# Side-chain replacements in a minibinder against a Lentzea I36 peptidase inhibitor

The target was a Lentzea protein of peptidase inhibitor family I36, or possibly one domain of it. The site consisted of a short piece of strand and several loops, with a mixture of charged, polar and hydrophobic residues.

Target sequence: MLASRAAALVAGAVMAGSLYAAAPAVAGPVSPAAWSDCPANRFCMWTGVSGTARIIILRVGDADLGVPGPRPEVRSAYNRTAAPWCLYGRTNYMDLIAVVDPGGRENLPPDARVASVRPCP

Starting minibinder, 89 residues: MKKEKPTEYKEDGYINFRYEVEGEDYYYKVNIFPDPKDKDYYDVYFNQYDKDYGDTKEKEKKVKKEDVKDFEEYAKKIYEKYRKEFEKE

Predicted complex (target, then binder):
């Protein structure tokens, strides 16, 4: 059945070329479970759009996402915390490139470099 | 079996340091960055991750450069102090 599953084949992002899951052609549309893999009260990022591919779950900030390497190519985020989260293009929380408000789900451009992230100060 | 990896590297004209430890259940790191707003200080971060990088923890400190005589030695001290603290939570 697809009850809860159909929760969302969202083709919100353009796709092309990416794969992560590569392969497959992003297989299947974004799985509804992808966004739901983010636990409550956490900030989550993924290496695929719309919550696909590898997930990174944070409770607190991380000043250098490239450790351990390689730095993930962050393509989507879901903020399940009560505070806005800031994504930065350099380590040590420098060069703000995006803010994800509480409850927000965002896809990032393929050329975005997210090197550090934390709840916005 | 733990594996330790100290690395000194330059980024944007700043000399930074990181010390990574891969343990059995957790991955740890200490990052030391020059404070871009105050040349006399470093920003020091300690992070602990489970092996799939979920459920993270972090400690942040601002430390006078004069108190950090050797990056690796200081980072090891920070790692040992906070690793024990987090593993007892």
């Amino acid at each position: 059945m697809l009850a809860s599953r159909a929760a969302a084949l969202v083709a919100g992002a353009v796709m092309a070329g990416s794969l992560y899951a590569a392969a497959p052609a992003v297989a299947g549309p974004v799985s509804p479970a992808a966004w739901s893999d983010c636990p409550a009260n956490r900030f989550c990022m993924w290496t695929g759009v719309s919550g696909t591919a590898r997930i990174i779950i944070l409770r607190v900030g991380d000043a250098d996402l490239g450790v351990p390497g390689p730095r993930p190519e962050v393509r989507s985020a879901y903020n399940r915390t009560a505070a806005p989260w800031c994504l930065y293009g350099r380590t040590n929380y420098m060069d703000l490139i995006a803010v994800v408000d509480p409850g927000g789900r965002e896809n990032l451009p393929p050329d975005a470099r997210v090197a550090s992230v934390r709840p916005c100060p | 079996m733990k594996k330790e990896k100290p690395t000194e590297y330059k980024e944007d004209g700043y000399i930074n340091f990181r010390y990574e430890v891969e343990g059995e259940d957790y991955y740890y790191k200490v990052n030391i960055f020059p404070d871009p707003k105050d040349k006399d200080y470093y920003d020091v971060y300690f992070n602990q991750y489970d092996k799939d990088y979920g459920d993270t923890k972090e400690k942040e400190k601002k430390v006078k450069k004069e108190d950090v005589k050797d990056f690796e030695e200081y980072a090891k001290k920070i790692y040992e102090k906070y690793r024990k603290e987090f593993e007892k939570e």

All structures and outcomes here were predictions, with no experiment behind them. Each step made one replacement in the baseline, meaning the best design up to that point.

## Step 1: Lysine 29 to glutamine

Lys29, on the binder's third strand, formed a salt bridge with target Asp62, hydrogen-bonded to the backbone of Asp64 and Val67, and lay against Val67. Grafting glutamine into this position greatly loosened the predicted grip.

The variant could not be placed reliably on the target. Glutamine is shorter and neutral, and probably could not replace an ammonium group that served both a carboxylate and the backbone. Lysine stayed.

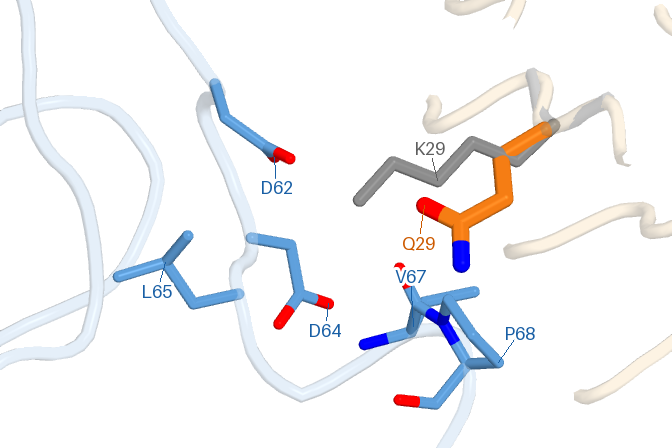
Lysine 29 (gray) to glutamine (orange), overlaid on the earlier pose, with target Asp62, Asp64 and Val67 in blue. Only one of the repeated predictions is pictured each time, with dashes for its possible hydrogen bonds; some don't hold up in repeat predictions, and the text doesn't count them.

## Step 2: Glutamate 11 to glutamine

Glu11, on the binder's first strand, hydrogen-bonded to target Thr91. Following its replacement with glutamine, the complex was predicted to be less stable.

No dependable binding arrangement emerged. Since glutamine has a similar size and can still hydrogen-bond, the negative charge may have been what mattered. Glutamate was retained.

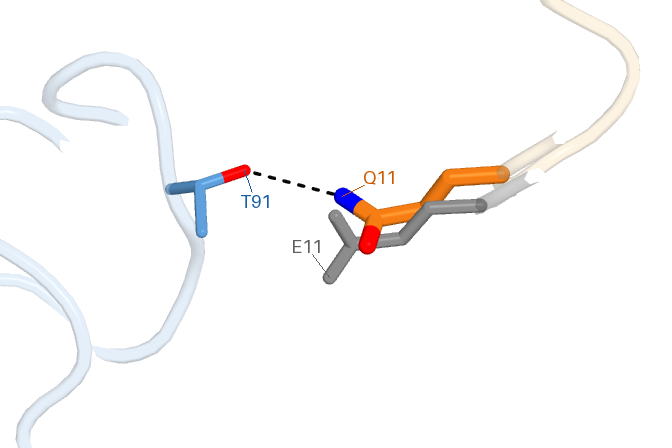
Glutamate 11 to glutamine, beside target Thr91.

## Step 3: Threonine 56 to asparagine

Thr56, on the binder's fifth strand, hydrogen-bonded to the backbone of target Arg59. Asparagine here yielded a binder expected to grip more firmly than the baseline.

Asn56 kept that bond, reached the backbone of target Val60 and Gly61 as well, and rested against Leu58. Its amide, both donor and acceptor, apparently matched this exposed main chain better than a hydroxyl did. The replacement was carried forward.

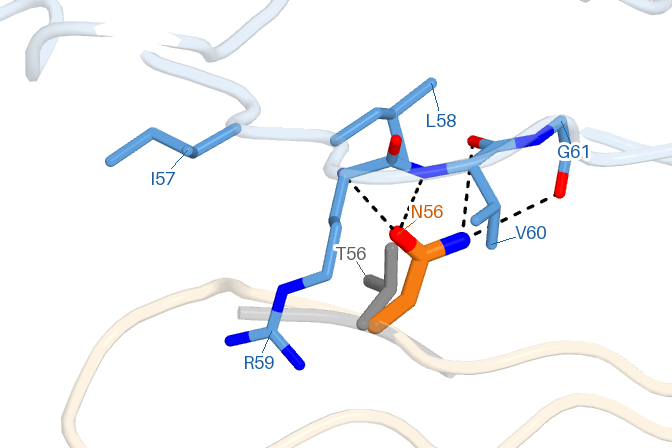
Threonine 56 to asparagine, along target Ile57 through Gly61.

## Step 4: Glycine 54 to alanine

Gly54, on the same binder strand, only grazed target Ile57 and Leu58. When alanine was introduced, predicted binding held about steady.

Ala54 made marginal contact with target Arg42 and Ile57, so a methyl group seemed to fit without burying anything useful. The baseline kept glycine.

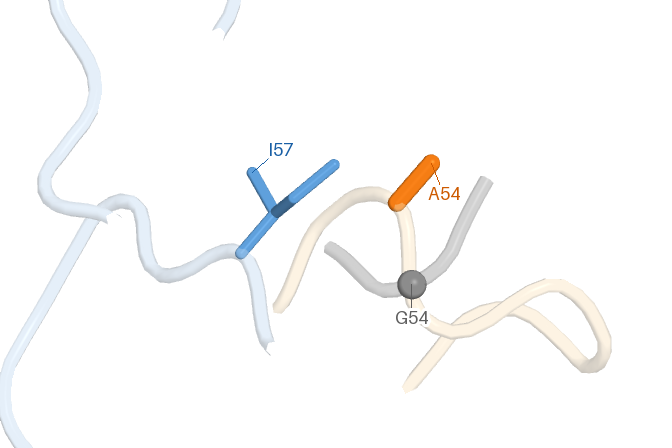
Glycine 54 to alanine, near target Ile57.

## Step 5: Phenylalanine 33 to tyrosine

Phe33, on the binder's third strand, sat against target Ala63, Thr91 and Asn92. Judged against the baseline, the tyrosine variant's modelled hold was looser.

Tyr33 still met Thr91 and Asn92 but traded the packing against Ala63 for a hydrogen bond to its backbone. That bond may not have repaid the cost of stripping water from the hydroxyl and accommodating it. Phenylalanine remained.

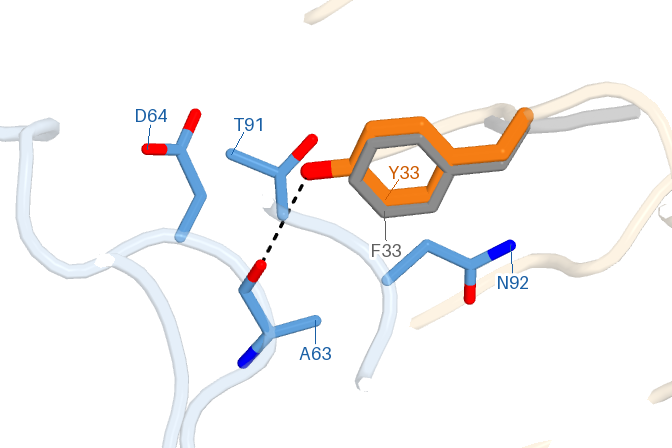
Phenylalanine 33 to tyrosine, among target Ala63, Asp64, Thr91 and Asn92.

## Step 6: Lysine 57 to leucine

Lys57, on the binder's fifth strand, brushed target Arg59 and Val60. Putting leucine there left the computed grip essentially unchanged.

Leucine touched the same residues just as lightly, which suggested that a hydrophobic side chain had little to gain here. It was not adopted.

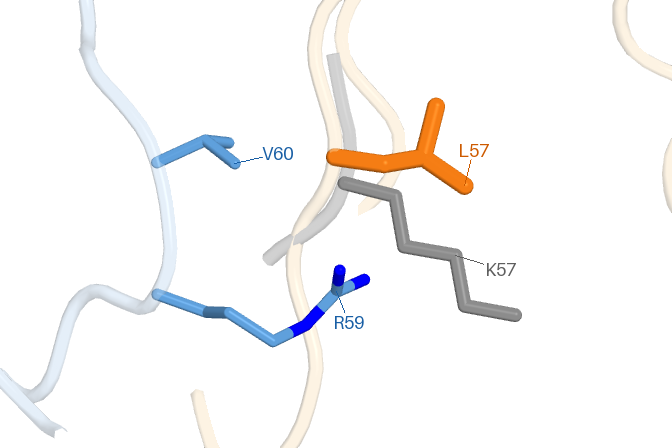
Lysine 57 to leucine, near target Arg59 and Val60.

## Step 7: Glutamate 58 to proline

Next along the binder strand, Glu58 hydrogen-bonded to target Tyr93. After the change to proline, the modelled complex was far less stable.

Pro58 leaned on target Val60, but the Tyr93 bond was gone, as was the bond from binder Asn56 to the Val60 backbone. Besides removing the carboxylate, proline probably distorted the strand. Glutamate stayed.

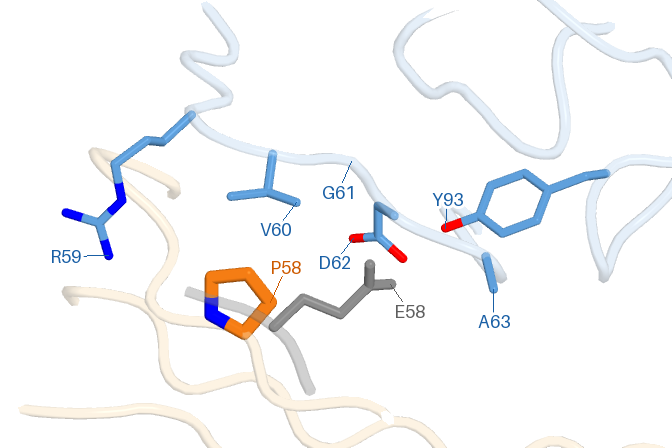
Glutamate 58 to proline, with target Arg59 through Ala63 and Tyr93.

## Step 8: Asparagine 47 to glutamine

Asn47, on the binder's fourth strand, had bonded to the backbone of target Gly61 in the starting model, but now only skimmed Gly61 and Asp62. Glutamine gave a binder predicted to grip more firmly.

Gln47 made the Gly61 backbone bond and packed against Asp62. The extra methylene likely supplied the reach that the amide needed. This variant became the baseline.

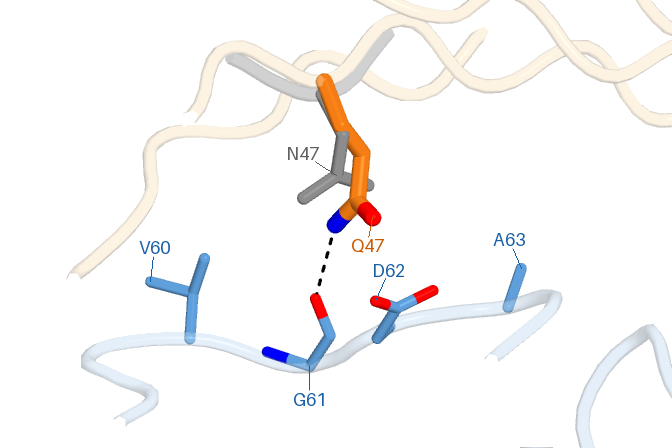
Asparagine 47 to glutamine, facing target Val60 through Ala63.

## Step 9: Aspartate 55 to serine

Asp55, on the binder's fifth strand, lay against target Arg42 in a salt bridge. With serine introduced, computed binding stayed about level.

Ser55 had only glancing contact with target Arg42, Ile57 and Arg59, while binder Tyr27 picked up packing against target Val67. Either the salt bridge was worth little, as is common at surfaces, or the gain elsewhere offset it. Aspartate was kept.

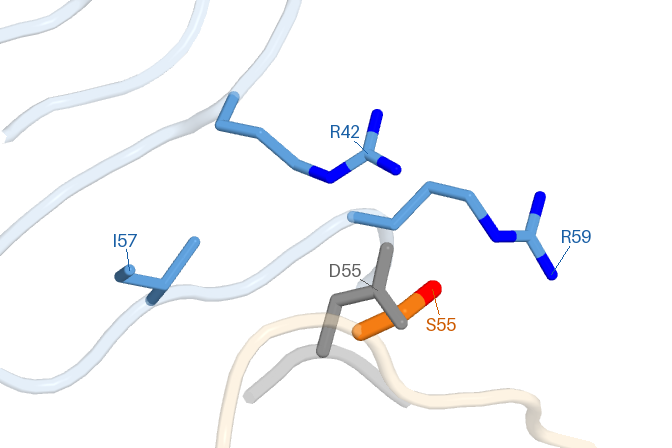
Aspartate 55 to serine, near target Arg42, Ile57 and Arg59.

## Step 10: Glutamate 20 to asparagine

Glu20, on the binder's second strand, rested on target Val67. Compared with the baseline, the asparagine variant had a firmer predicted hold.

Asn20 also rested on Val67. Farther away, binder Tyr14 gained a hydrogen bond to target Asn92 and packing against Asn92 and Met94, while binder Asp12 lost its salt bridge to target Arg90. A neutral amide may have suited the hydrophobic valine better, though the local contacts did not explain the gain. Asn20 joined the baseline.

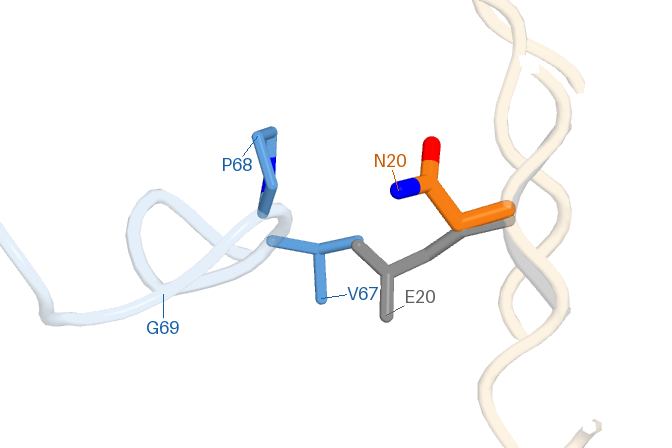
Glutamate 20 to asparagine, beside target Val67, Pro68 and Gly69.

## Step 11: Glycine 54 to leucine

In this baseline, binder Gly54 scarcely reached target Ile57. Grafting leucine into the position loosened the modelled grip.

The loss came even though Leu54 packed against Ile57 and binder Gln47 gained contact with target Asp62. Since alanine had been tolerated, the likelier problem was leucine's bulk rather than a strict need for glycine. The baseline stood.

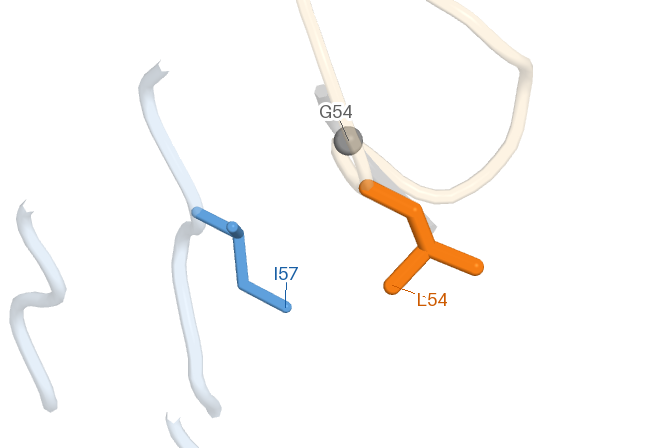
Glycine 54 to leucine, next to target Ile57.

## Step 12: Lysine 57 to glutamate

Binder Lys57 still lay at the fringe of target Arg59 and Val60. Following the charge reversal to glutamate, the predicted complex was much less stable.

Glu57 formed a salt bridge with Arg59, but binder Tyr14 lost its hold on target Asn92, and binder Asn31 its hydrogen bond to target Asp64. Leucine had suggested that the positive charge was dispensable, so perhaps the new negative charge drew the binder out of position. Lysine remained.

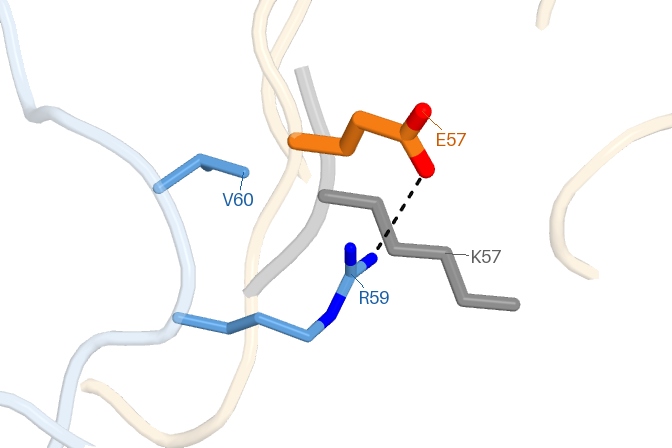
Lysine 57 to glutamate, with target Arg59 and Val60.

## Step 13: Phenylalanine 46 to valine

Phe46, on the binder's fourth strand, had no persistent contact with the target. Valine yielded a binder expected to grip less firmly.

Val46 made no lasting contact either, but its neighbour Tyr45 stopped packing against target Asn92. Side chains alternate along a strand, so the ring probably supported the binding face from behind. Phenylalanine was retained.

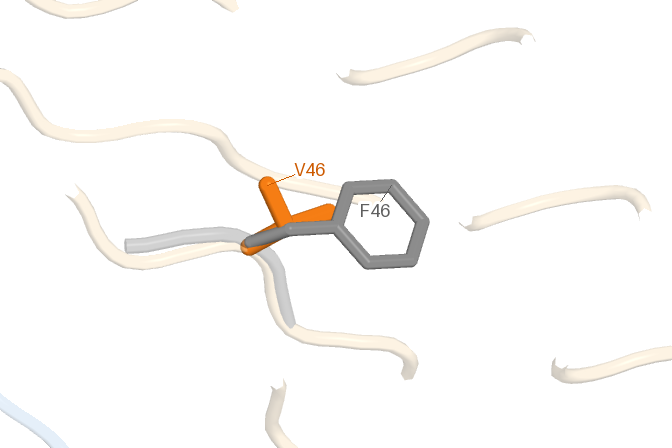
Phenylalanine 46 to valine, with no target residue close enough to draw.

## Step 14: Aspartate 12 to leucine

Asp12, in a binder loop, by now made only slight contact with target Arg90 and Arg113. When leucine was introduced, predicted binding declined sharply.

The variant had no convincing placement, which such light contacts did not explain. Aspartate may have stabilized the turn or complemented the arginines from a distance, and it stayed in the baseline.

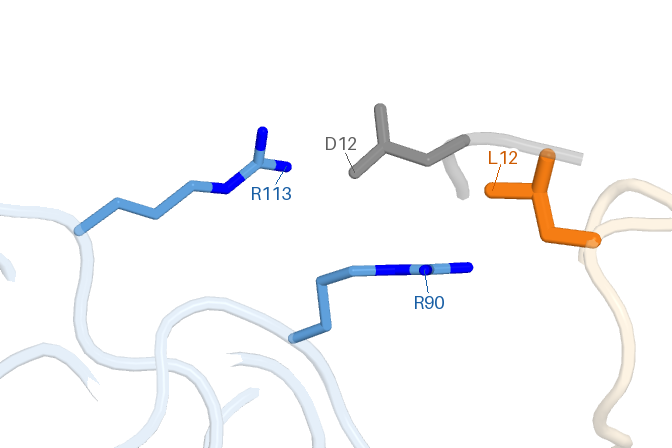
Aspartate 12 to leucine, overlaid on the earlier pose near target Arg90 and Arg113.

## Step 15: Asparagine 56 to phenylalanine

Binder Asn56 lay against target Leu58 and hydrogen-bonded along the backbone from Arg59 to Gly61. Set against the baseline, the phenylalanine variant's computed hold was far looser.

No trustworthy model of the complex resulted. A phenyl ring cannot make the amide's hydrogen bonds and was probably too large for the space. Asparagine was kept.

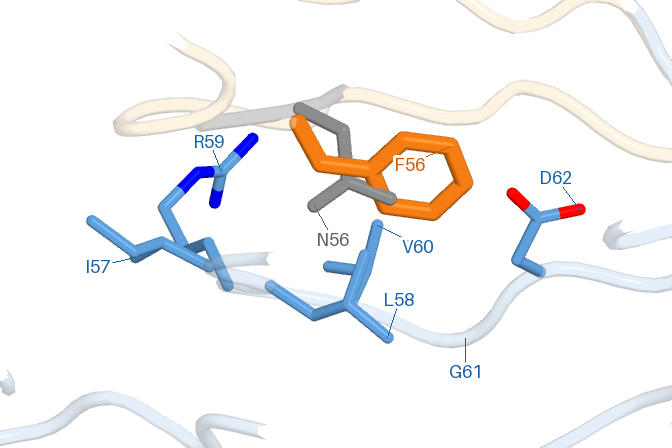
Asparagine 56 to phenylalanine, overlaid on the earlier pose along target Ile57 through Asp62.

## Step 16: Proline 36 to serine

Pro36, in a binder loop, nestled against target Met94. Placing serine there greatly weakened the predicted grip.

Ser36 kept no consistent target contact, and binder Tyr14 lost its bond and packing with target Asn92. Proline likely offered both a nonpolar surface for the methionine and a stiff loop that steadied this corner. The replacement was dropped.

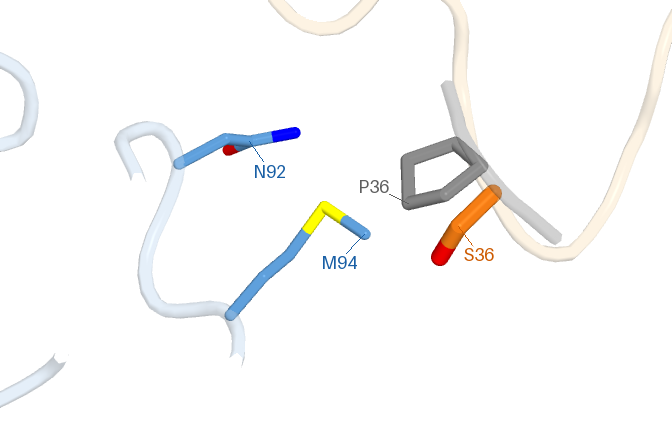
Proline 36 to serine, near target Asn92 and Met94.

## Step 17: Glutamate 11 to methionine

Binder Glu11 now lay against target Arg113 and formed a salt bridge with it. After replacement with methionine, the complex was computed to be far less stable.

Met11 settled against target Thr91 instead. Binder Asp12 and Gln47 gained packing against target Arg90 and Asp62 respectively, but binder Tyr14 and Tyr45 lost theirs against target Asn92, and binder Asn31 lost its bond to target Asp64. As with glutamine, the result pointed to a need for negative charge. Glutamate remained.

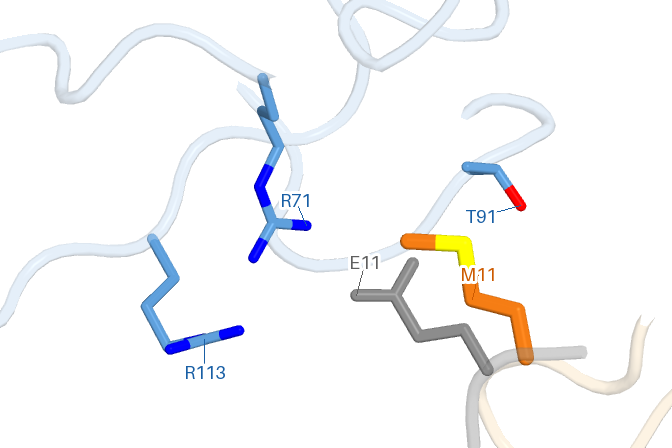
Glutamate 11 to methionine, among target Arg71, Thr91 and Arg113.

## Step 18: Glutamate 58 to aspartate

Binder Glu58 still hydrogen-bonded to target Tyr93. Aspartate produced a binder predicted to grip much less firmly.

Its position on the target could not be established with confidence. The charge was preserved, so the shorter side chain presumably could not reach Tyr93, whose bond had also been lost with proline. The baseline was unchanged.

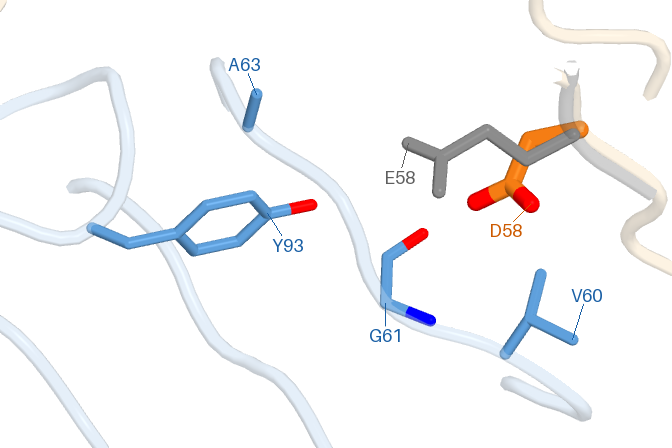
Glutamate 58 to aspartate, overlaid on the earlier pose with target Val60, Gly61, Ala63 and Tyr93.

## Step 19: Asparagine 56 to arginine

Binder Asn56 retained its contact with target Leu58 and its bonds to the adjoining backbone. When arginine took its place, modelled binding fell steeply.

Arg56 still touched Leu58 and formed a salt bridge with target Asp62, but the backbone bonds disappeared. Binder Tyr49 also lost its bond to Asp62, and binder Tyr45 its packing against target Asn92. Together with phenylalanine, this suggested that the position called for a compact polar group. Arginine was not adopted.

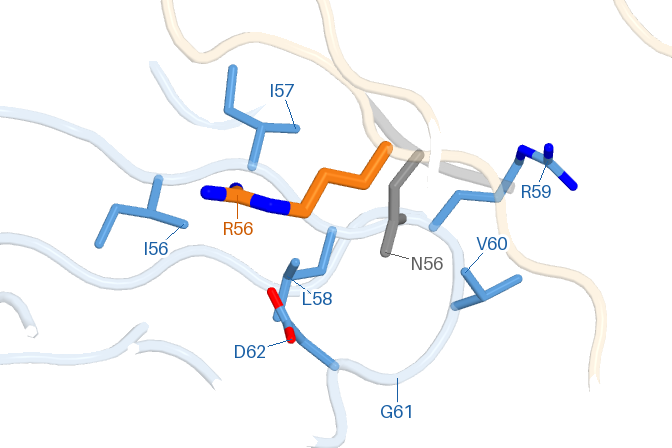
Asparagine 56 to arginine, along target Ile56 through Asp62.

## The final design

The best design was the baseline established in step 10, combining threonine 56 to asparagine, asparagine 47 to glutamine and glutamate 20 to asparagine. Its interface was modelled with confidence, and its predicted binding was far better than the starting design's.

Final sequence: MKKEKPTEYKEDGYINFRYNVEGEDYYYKVNIFPDPKDKDYYDVYFQQYDKDYGDNKEKEKKVKKEDVKDFEEYAKKIYEKYRKEFEKE

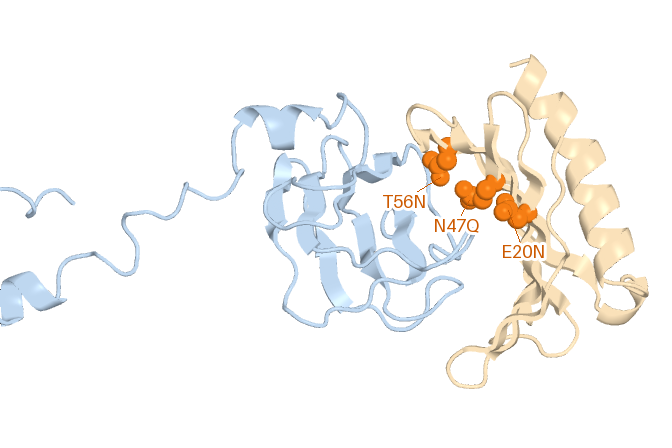
The final complex, with the target pale blue, the binder pale orange and the side chains that differ from the start as orange spheres.

## What this target wants from a binder

The predictions favored polar side chains of the proper length to meet the target's backbone between Arg59 and Val67. On the binder, that meant a compact amide at 56, a longer amide at 47, and lysine at 29, which also paired with target Asp62. Binder Asn16, Arg18 and Asn31 engaged target Asp64, and binder Tyr49 engaged Asp62, though none was tested by replacement. Beside target Val67, asparagine was preferred to glutamate at binder position 20.

Against the target loop from Thr91 to Met94, the models favored phenylalanine at binder position 33, proline at 36 and the full reach of glutamate at 58, with untested contacts from binder Tyr14, Asp43 and Tyr45. They also favored keeping the binder's acidic residues at 11 and 12, near the target's arginines, and Phe46 behind the binding face.

Binder positions 54, 55 and 57 tolerated alanine, serine and leucine respectively. The predictions argued against bulk at 54 or 56, an acid at 57, a ring hydroxyl at 33, and proline or aspartate at 58. They did not reward a new salt bridge when established hydrogen bonds were lost along with it.